Reading a minibinder interface one mutation at a time

The target is a heavy metal-responsive transcriptional regulator from Actinomycetota.

Target sequence: MQIGELGQQLGVNPKTIRYYESIGLLPEPARSSSGYRVYDEADAERLGFIKAAQRLGLALDEVREILALRDGGQAPCAYVRTVISREVADIDQRLDELHRLRGELVALEQRARDASGEGAICGLIEHVRQKSAP

Starting binder sequence: MLERFERAMRGYRGTSDPAAQVRYLVAALNALAVMLDDRDLAAFADDMRGDEDDIEDMYLIARRVARQWRRQQ

Here is the predicted structure of the unmutated complex.
């Protein structure tokens, strides 16, 4: 099948397919006698897997490693568990950062409430600006 | 480049206009390409200019590449 048919079958833009080829996630396609790309069902299966991994939020190097393990005939389950654990840890770190930011904003909100009027809000903005100065 | 990437992603999140979303995501991908010295990513960003049908692909790729970069820091 041609690149347009592959893309339509999997819901992936041909430009994205070419990108995956350029970075080695998809193999270099066979060419017709006219020079256009030709894809088979193995290519469609591989692209479908890449799309599924994309939706899980895997980094491109993680996707590449899983594909390399599959190509070598190994089940990638242990590596996939490692990747999932990393993603959970990344999310936990971001939750911590957001929690700390929330606490800072709540404290600023309380200071603005304890000070009177709109002048207090202006004072908070000026305080933040002064901390940014060299 | 990190500041340019973050600004582009804030712009993307701040609009529902597909043309603006494409421009922000192309800018985000270009910033990542410079940060990683990644010619393939730069070529992809160039291919995607004005392509409003592929906003999701650009966004997911930008997220994955940024995640990769953050892990390397």
């Amino acid at each position: 099948m041609q690149i347009g048919e592959l893309g339509q079958q999997l819901g992936v833009n041909p430009k994205t397919i070419r990108y995956y080829e350029s970075i080695g996630l998809l193999p270099e396609p066979a060419r017709s006698s006219s020079g256009y790309r030709v894809y088979d069902e193995a290519d469609a299966e591989r692209l479908g897997f890449i799309k599924a991994a994309q939706r899980l939020g895997l980094a491109l190097d993680e996707v590449r490693e899983i594909l390399a393990l599959r190509d070598g005939g190994q089940a990638p389950c242990a590596y996939v568990r490692t990747v999932i654990s990393r993603e959970v840890a990344d999310i936990d770190q971001r939750l911590d950062e957001l929690h700390r930011l929330r606490g800072e904003l709540v404290a600023l909100e309380q200071r603005a409430r304890d000070a009177s009027g709109e002048g207090a809000i202006c004072g908070l903005i000026e305080h933040v600006r002064q901390k940014s100065a060299p | 480049m990190l500041e340019r990437f973050e600004r582009a992603m804030r712009g993307y999140r701040g609009t529902s206009d597909p043309a603006a979303q494409v421009r922000y995501l192309v800018a985000a991908l270009n910033a990542l390409a410079v940060m990683l010295d990644d010619r393939d990513l730069a070529a992809f960003a160039d291919d995607m200019r004005g392509d409003e049908d592929d906003i999701e692909d650009m966004y997911l790729i930008a997220r994955r590449v940024a995640r990769q970069w953050r892990r390397q820091q």

All structures and binding outcomes here are computational predictions, and none has been measured.

What happens when D51E lengthens an acidic side chain in a binder loop?

Prediction: The variant is a poorer predicted binder than the starting design. Binder D51 forms a salt bridge with target K15, whereas the glutamate version cannot be placed reliably on the target. The charge is unchanged, so side-chain length may be what matters.

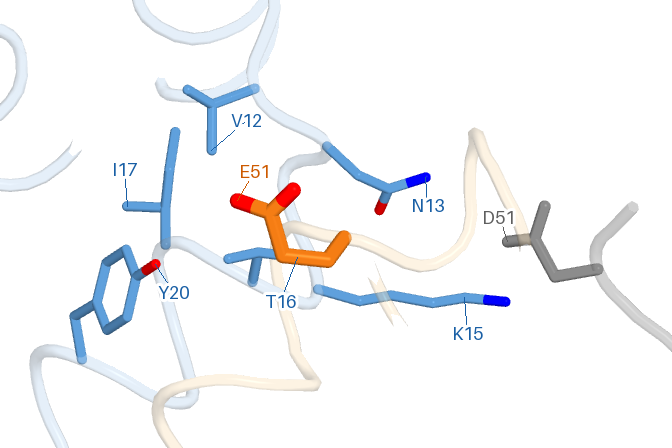
D51E laid onto the earlier pose, with the old side chain in gray, the new one in orange, and target residues including N13 and K15 in blue. In every panel, a dashed line is a polar contact in that particular model; the text counts only contacts that most of the models share.

How does D40I, a hydrophobic replacement in binder helix 3, fare?

Prediction: It is expected to reduce affinity. The aspartate rests against target S22 and I23. Isoleucine might seem a natural partner for I23, but no dependable binding arrangement emerges to show what goes amiss.

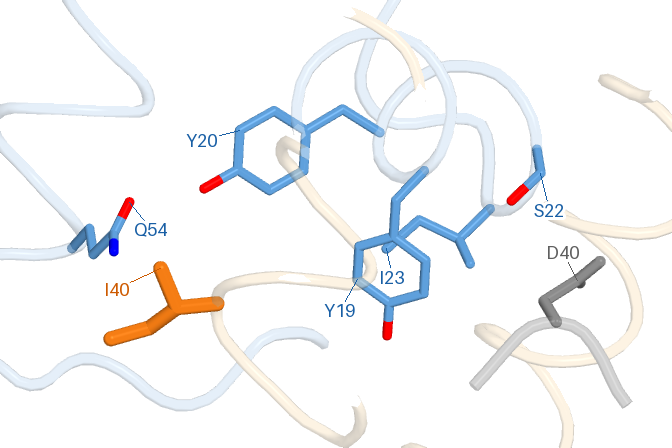
D40I superimposed on the earlier pose, near target Y19, S22 and I23.

What does E56L do in binder helix 4?

Prediction: This mutation is predicted to be deleterious, so the starting design stays. Binder E56 pairs with the positive charge of target R55. Leucine cannot form that salt bridge, which may be why the binder's position becomes uncertain.

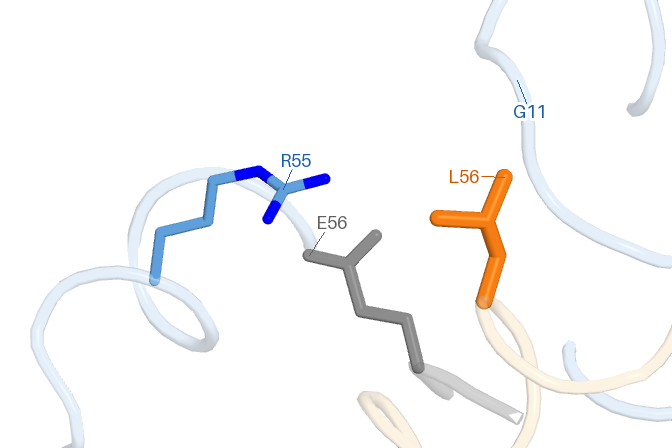
E56L laid onto the earlier pose, with target G11 and R55.

What if D40K reverses the charge at binder position 40?

Prediction: The result is a far better predicted binder and becomes the best design so far. Lysine keeps the contacts with target S22 and I23 and adds a hydrogen bond to the S22 backbone. Elsewhere, binder R67 settles against target A59, while binder D47 stops packing against target K15, and binder D54 and D57 lose hydrogen bonds to target N13 and T16, respectively. Since isoleucine also removes the negative charge, the benefit more plausibly comes from lysine's long, positively charged hydrogen-bond donor. D40K is carried forward.

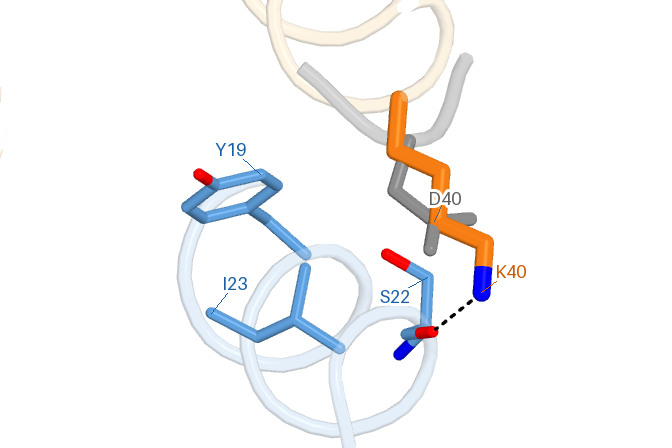
D40K beside target Y19, S22 and I23.

With K40 in place, how does F44R in helix 3 compare?

Prediction: It is expected to hurt greatly. Binder F44 lies against target T16 and Y19, and with arginine there is no trustworthy model of the complex. A flexible, charged side chain is probably ill suited to a surface that a nonpolar ring covers.

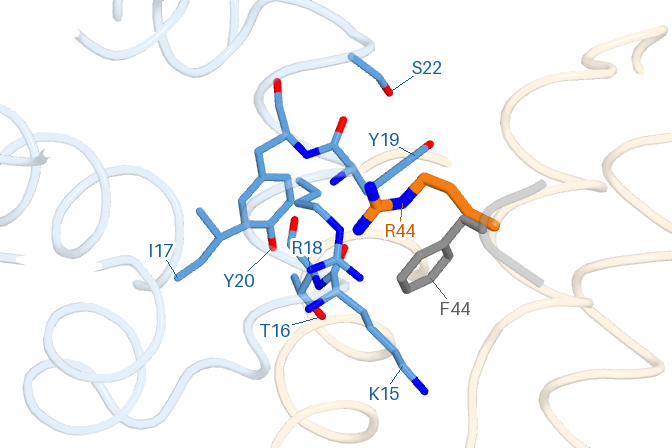
F44R superimposed on the earlier pose, near target T16, R18 and Y19.

And F44L, which keeps that position hydrophobic?

Prediction: This too is a far poorer predicted binder than the best design so far. The leucine variant has no well-defined placement, suggesting that target T16 and Y19 need the size and flat shape of phenylalanine as well as its hydrophobicity.

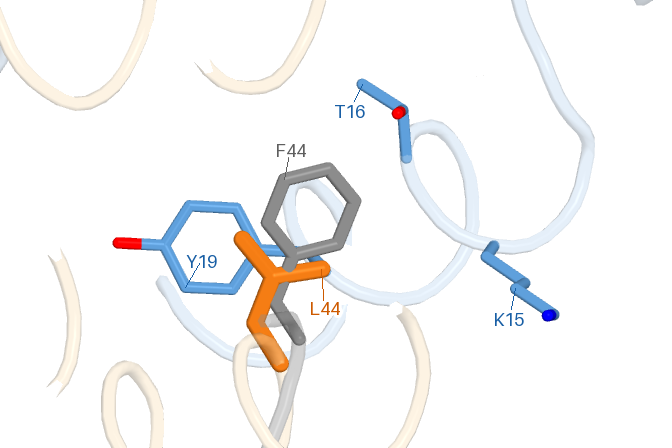
F44L with target K15, T16 and Y19.

What follows from E56S, which puts a small polar residue in helix 4?

Prediction: Affinity is expected to fall. The salt bridge to target R55 disappears, and serine finds no lasting partner. Binder M48 gains contact with target N13, and binder D57 with target N13 and T16, while binder R67 leaves target A59. Together with E56L, this suggests that the charge pair is worth keeping.

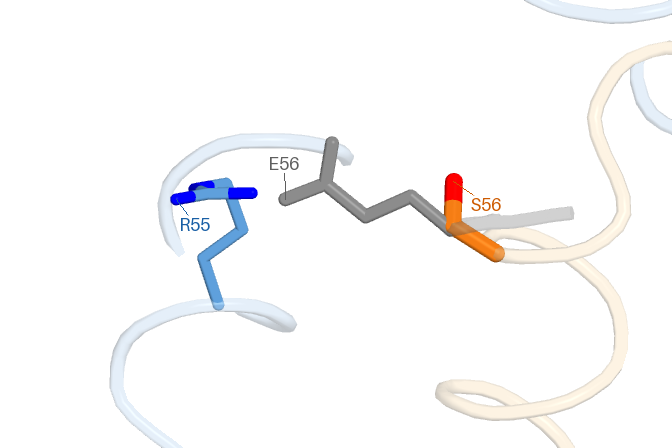
E56S and target R55.

How does R71Y, near the end of helix 4, affect the design?

Prediction: The mutation is expected to hurt. Binder R71 sits close to the like charge of target R86, and tyrosine replaces that apparent repulsion with packing. Binder Q68 also gains a hydrogen bond to target D61, but binder F44 loses contact with target T16. The local contacts do not explain the result, though the distant loss may contribute.

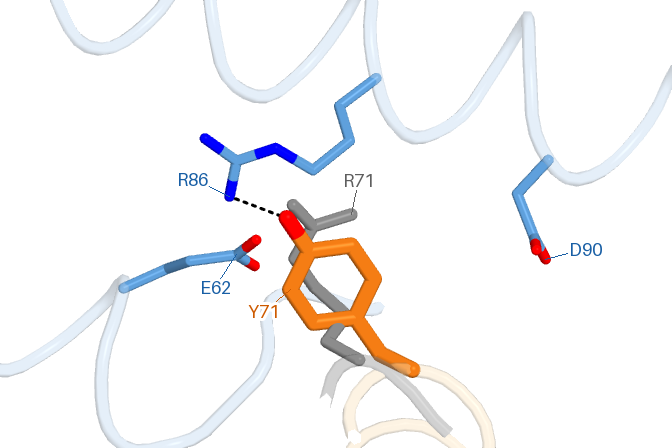
R71Y among target E62, R86 and D90.

What about R67N, a shorter, uncharged residue one helical turn earlier?

Prediction: It is predicted to be neutral and is not kept. Binder R67 touches target A59 and E87 and forms salt bridges with E62 and E87, whereas asparagine only grazes target G57 and E87. New hydrogen bonds from binder D57 to target T16 and the N13 backbone may offset the loss.

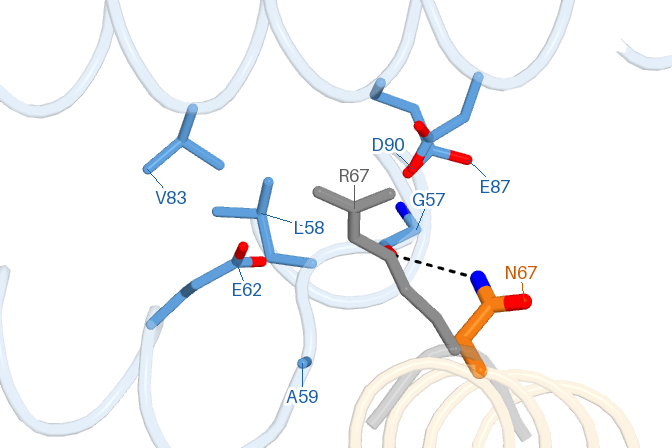
R67N with target G57, A59, E62 and E87.

Does Q68L, exchanging an amide for a hydrocarbon in helix 4, make a difference?

Prediction: It gives a poorer predicted binder. Glutamine only brushes target A59, L60 and D61, and leucine makes similarly faint contact with A59 and D61. Binder F44 again loses contact with target T16. Leucine may also be a poor neighbor for the acidic D61.

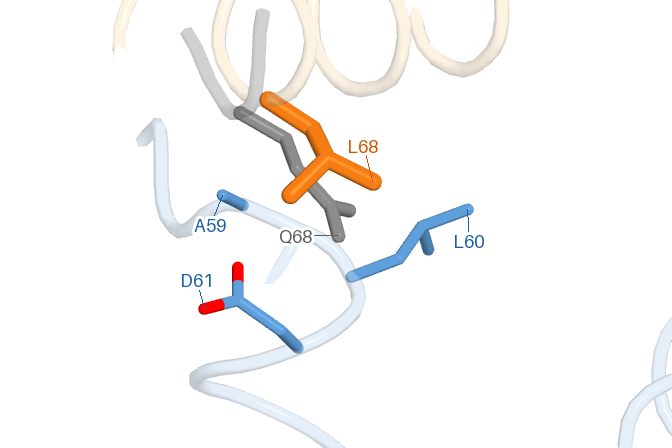
Q68L beside target A59, L60 and D61.

What is the effect of R70V, also in helix 4?

Prediction: Valine is predicted to be deleterious. It removes a positive charge near target R94 but makes no persistent contact of its own. Binder Q68 gains a hydrogen bond to target D61, and binder R67 loses contact with target A59. These shifts offer no clear explanation, although valine's low helix propensity could play a part.

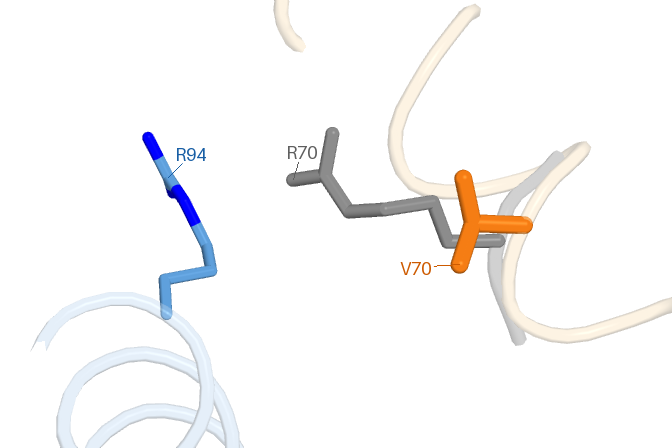
R70V and target R94.

What happens when D47E extends an acidic side chain in helix 3?

Prediction: Affinity is expected to stay about the same, and D47 is retained. Either residue hydrogen-bonds through its backbone to target K15, and glutamate also reaches target R18 to form a salt bridge. Such a pair may gain little once the cost of displacing water and ordering the side chains is paid.

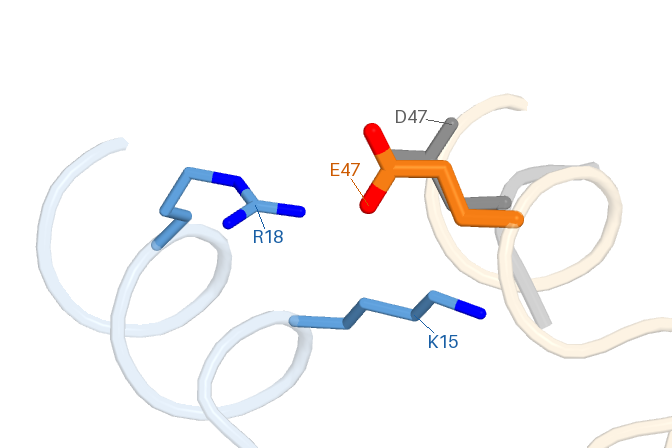
D47E with target K15 and R18.

Next door in helix 3, how does M48S fare?

Prediction: It is expected to reduce affinity sharply. Binder M48 leans on target K15, and the serine variant cannot be positioned with any certainty. Lysine has a long hydrocarbon stem, which methionine can cover and serine is probably too short and polar to match.

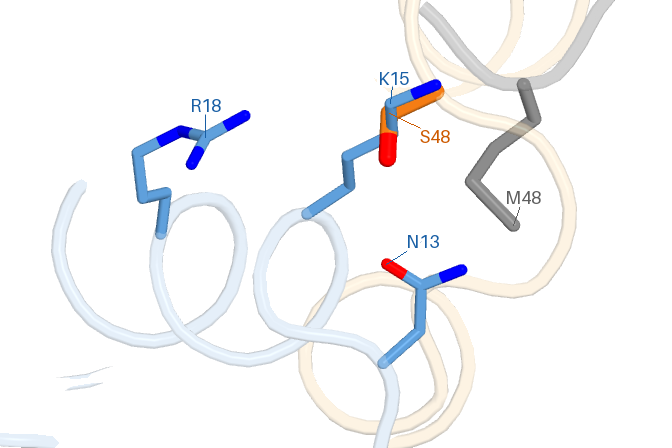
M48S laid onto the earlier pose, near target N13, K15 and R18.

What if Q68R brings a positive charge to binder position 68?

Prediction: The variant is a poorer predicted binder. Despite the nearby target D61, arginine forms no salt bridge, and of glutamine's light contacts it keeps only the one with target L60. Binder R67 also leaves target A59, and binder R70 moves away from target R94. A complementary charge apparently needs suitable geometry too.

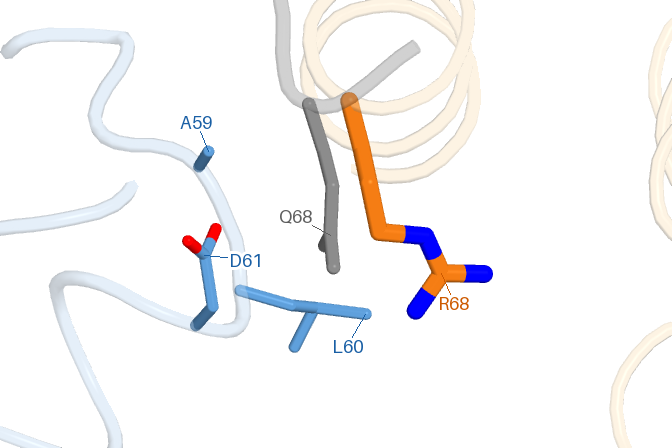
Q68R near target A59, L60 and D61.

How does R67K, trading one positive side chain for another, compare?

Prediction: It is expected to enhance affinity, making D40K+R67K the best design so far. Lysine gives up arginine's contacts with target A59 and E62, keeps the E87 salt bridge, adds another to D90, and hydrogen-bonds to the G57 backbone. Farther away, binder F44, M48 and D54 gain packing against target K15, N13 and V12, respectively, and binder R70 no longer sits near target R94. The gain could be local or could reflect this broader adjustment.

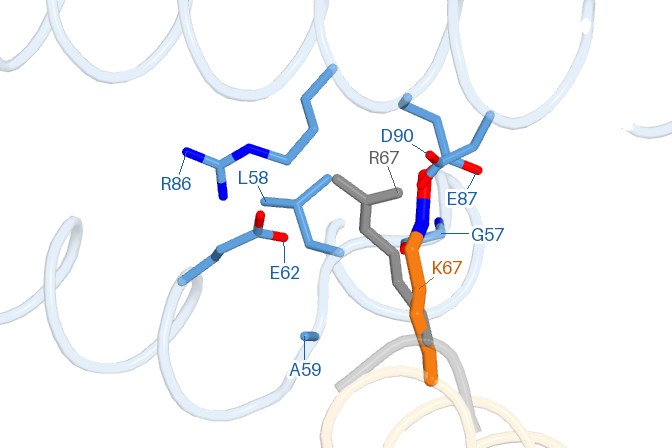
R67K among target G57, E62, E87 and D90.

On this new background, what does the larger ring of F44W do?

Prediction: Tryptophan is predicted to be strongly deleterious. It still lies against target T16 and Y19 and even hydrogen-bonds to T16, but it loses contact with K15. In the binder loop, D53 loses its backbone hydrogen bond to target N13, while D54 leaves target V12 and trades its bond to the N13 backbone for one to the side chain. The extra bulk may unseat this loop.

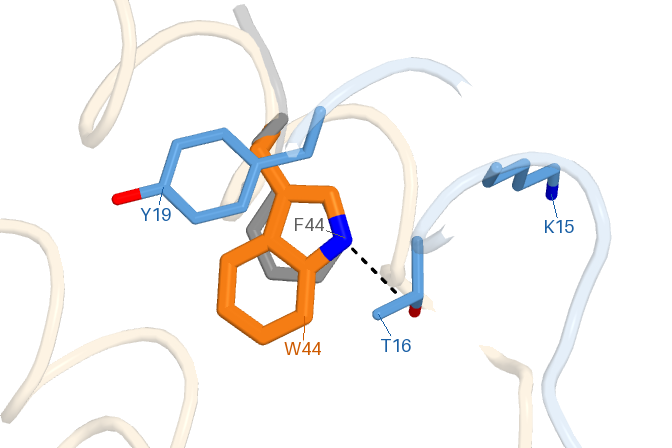
F44W beside target K15, T16 and Y19.

What comes of R64Y in the middle of helix 4?

Prediction: It is expected to hurt. Binder R64 hydrogen-bonds to the backbone of target Q54 and contacts Q54, G57 and L58. Tyrosine spreads across target Q54, L58, A59, L60 and V63 but lacks that bond, and binder Q68 loses its bond to the target D61 backbone. Wider packing seems not to repay the lost hydrogen bonds.

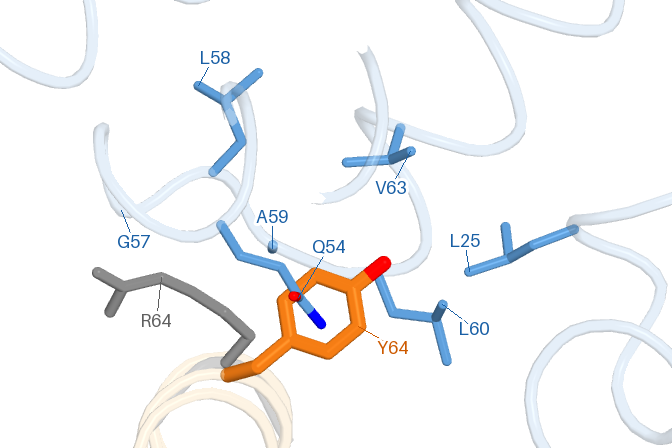
R64Y with target Q54, L58, A59, L60 and V63.

What if K67S shortens the side chain at binder position 67?

Prediction: The change is predicted to be neutral, and K67 stays. Serine has no stable contact with the target, giving up the bond to the G57 backbone and the salt bridges with E87 and D90. Those interactions therefore seem dispensable, and they do not by themselves explain lysine's advantage over arginine.

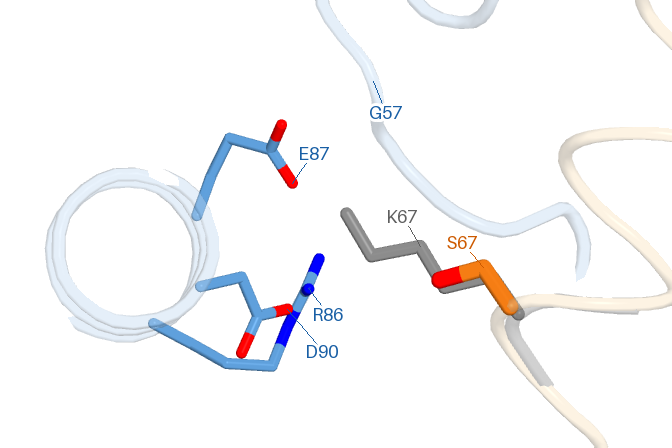
K67S near target G57, E87 and D90.

And what does serine do at binder position 64, in R64S?

Prediction: This variant is a better predicted binder, and the mutation is kept. In place of arginine's bond to the target Q54 backbone, serine hydrogen-bonds to the Q54 side chain and the L58 backbone. It nestles against target A59 and L60, and its own backbone bonds to that of L60. Binder R63 now reaches the backbones of target Q54 and R55, and binder K67 touches target A59. A small residue probably lets helix 4 approach more closely than arginine or tyrosine allows.

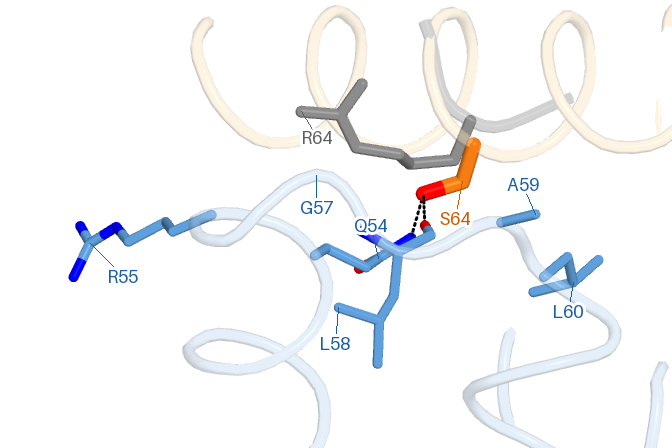
R64S among target Q54, R55, L58, A59 and L60.

The best design overall is D40K+R64S+R67K, a far better predicted binder than the starting design, with a confidently modelled interface.

Final binder sequence: MLERFERAMRGYRGTSDPAAQVRYLVAALNALAVMLDDRKLAAFADDMRGDEDDIEDMYLIARSVAKQWRRQQ

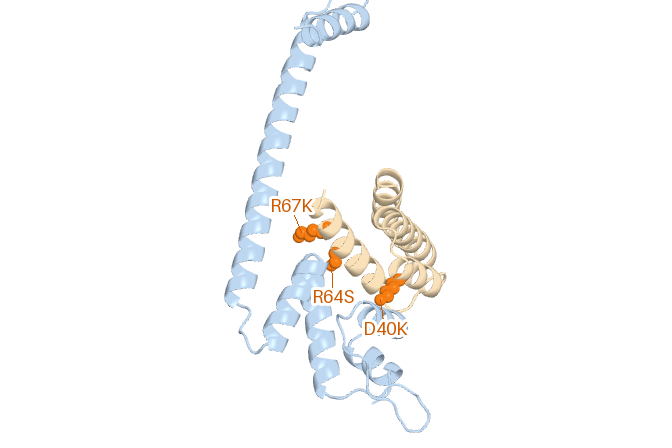
The final complex, with the target in pale blue, the binder in pale orange, and the side chains changed by D40K+R64S+R67K as orange spheres.

For this target, the predictions favor a hydrophobic center in which binder L41, F44 and I61 gather around target Y19, and binder M48 covers target K15. Phenylalanine is strongly preferred at position 44 over leucine, tryptophan or arginine, as is methionine over serine at 48. Beside this center, they favor lysine at binder position 40, reaching the target S22 backbone, and the acidic binder residues D51 and E56 opposite target K15 and R55. Lengthening D51 or removing the charge of E56 is expected to hurt.

Along helix 4, the predictions favor a small polar residue at position 64, with hydrogen bonds to the target backbone between Q54 and D61 supplied by it and its neighbors. Lysine is preferred to arginine at 67, although serine does about as well as lysine. They disfavor leucine or arginine in place of binder Q68, valine in place of R70, and tyrosine in place of R64 or R71, even where the swap adds packing or removes an apparent charge repulsion.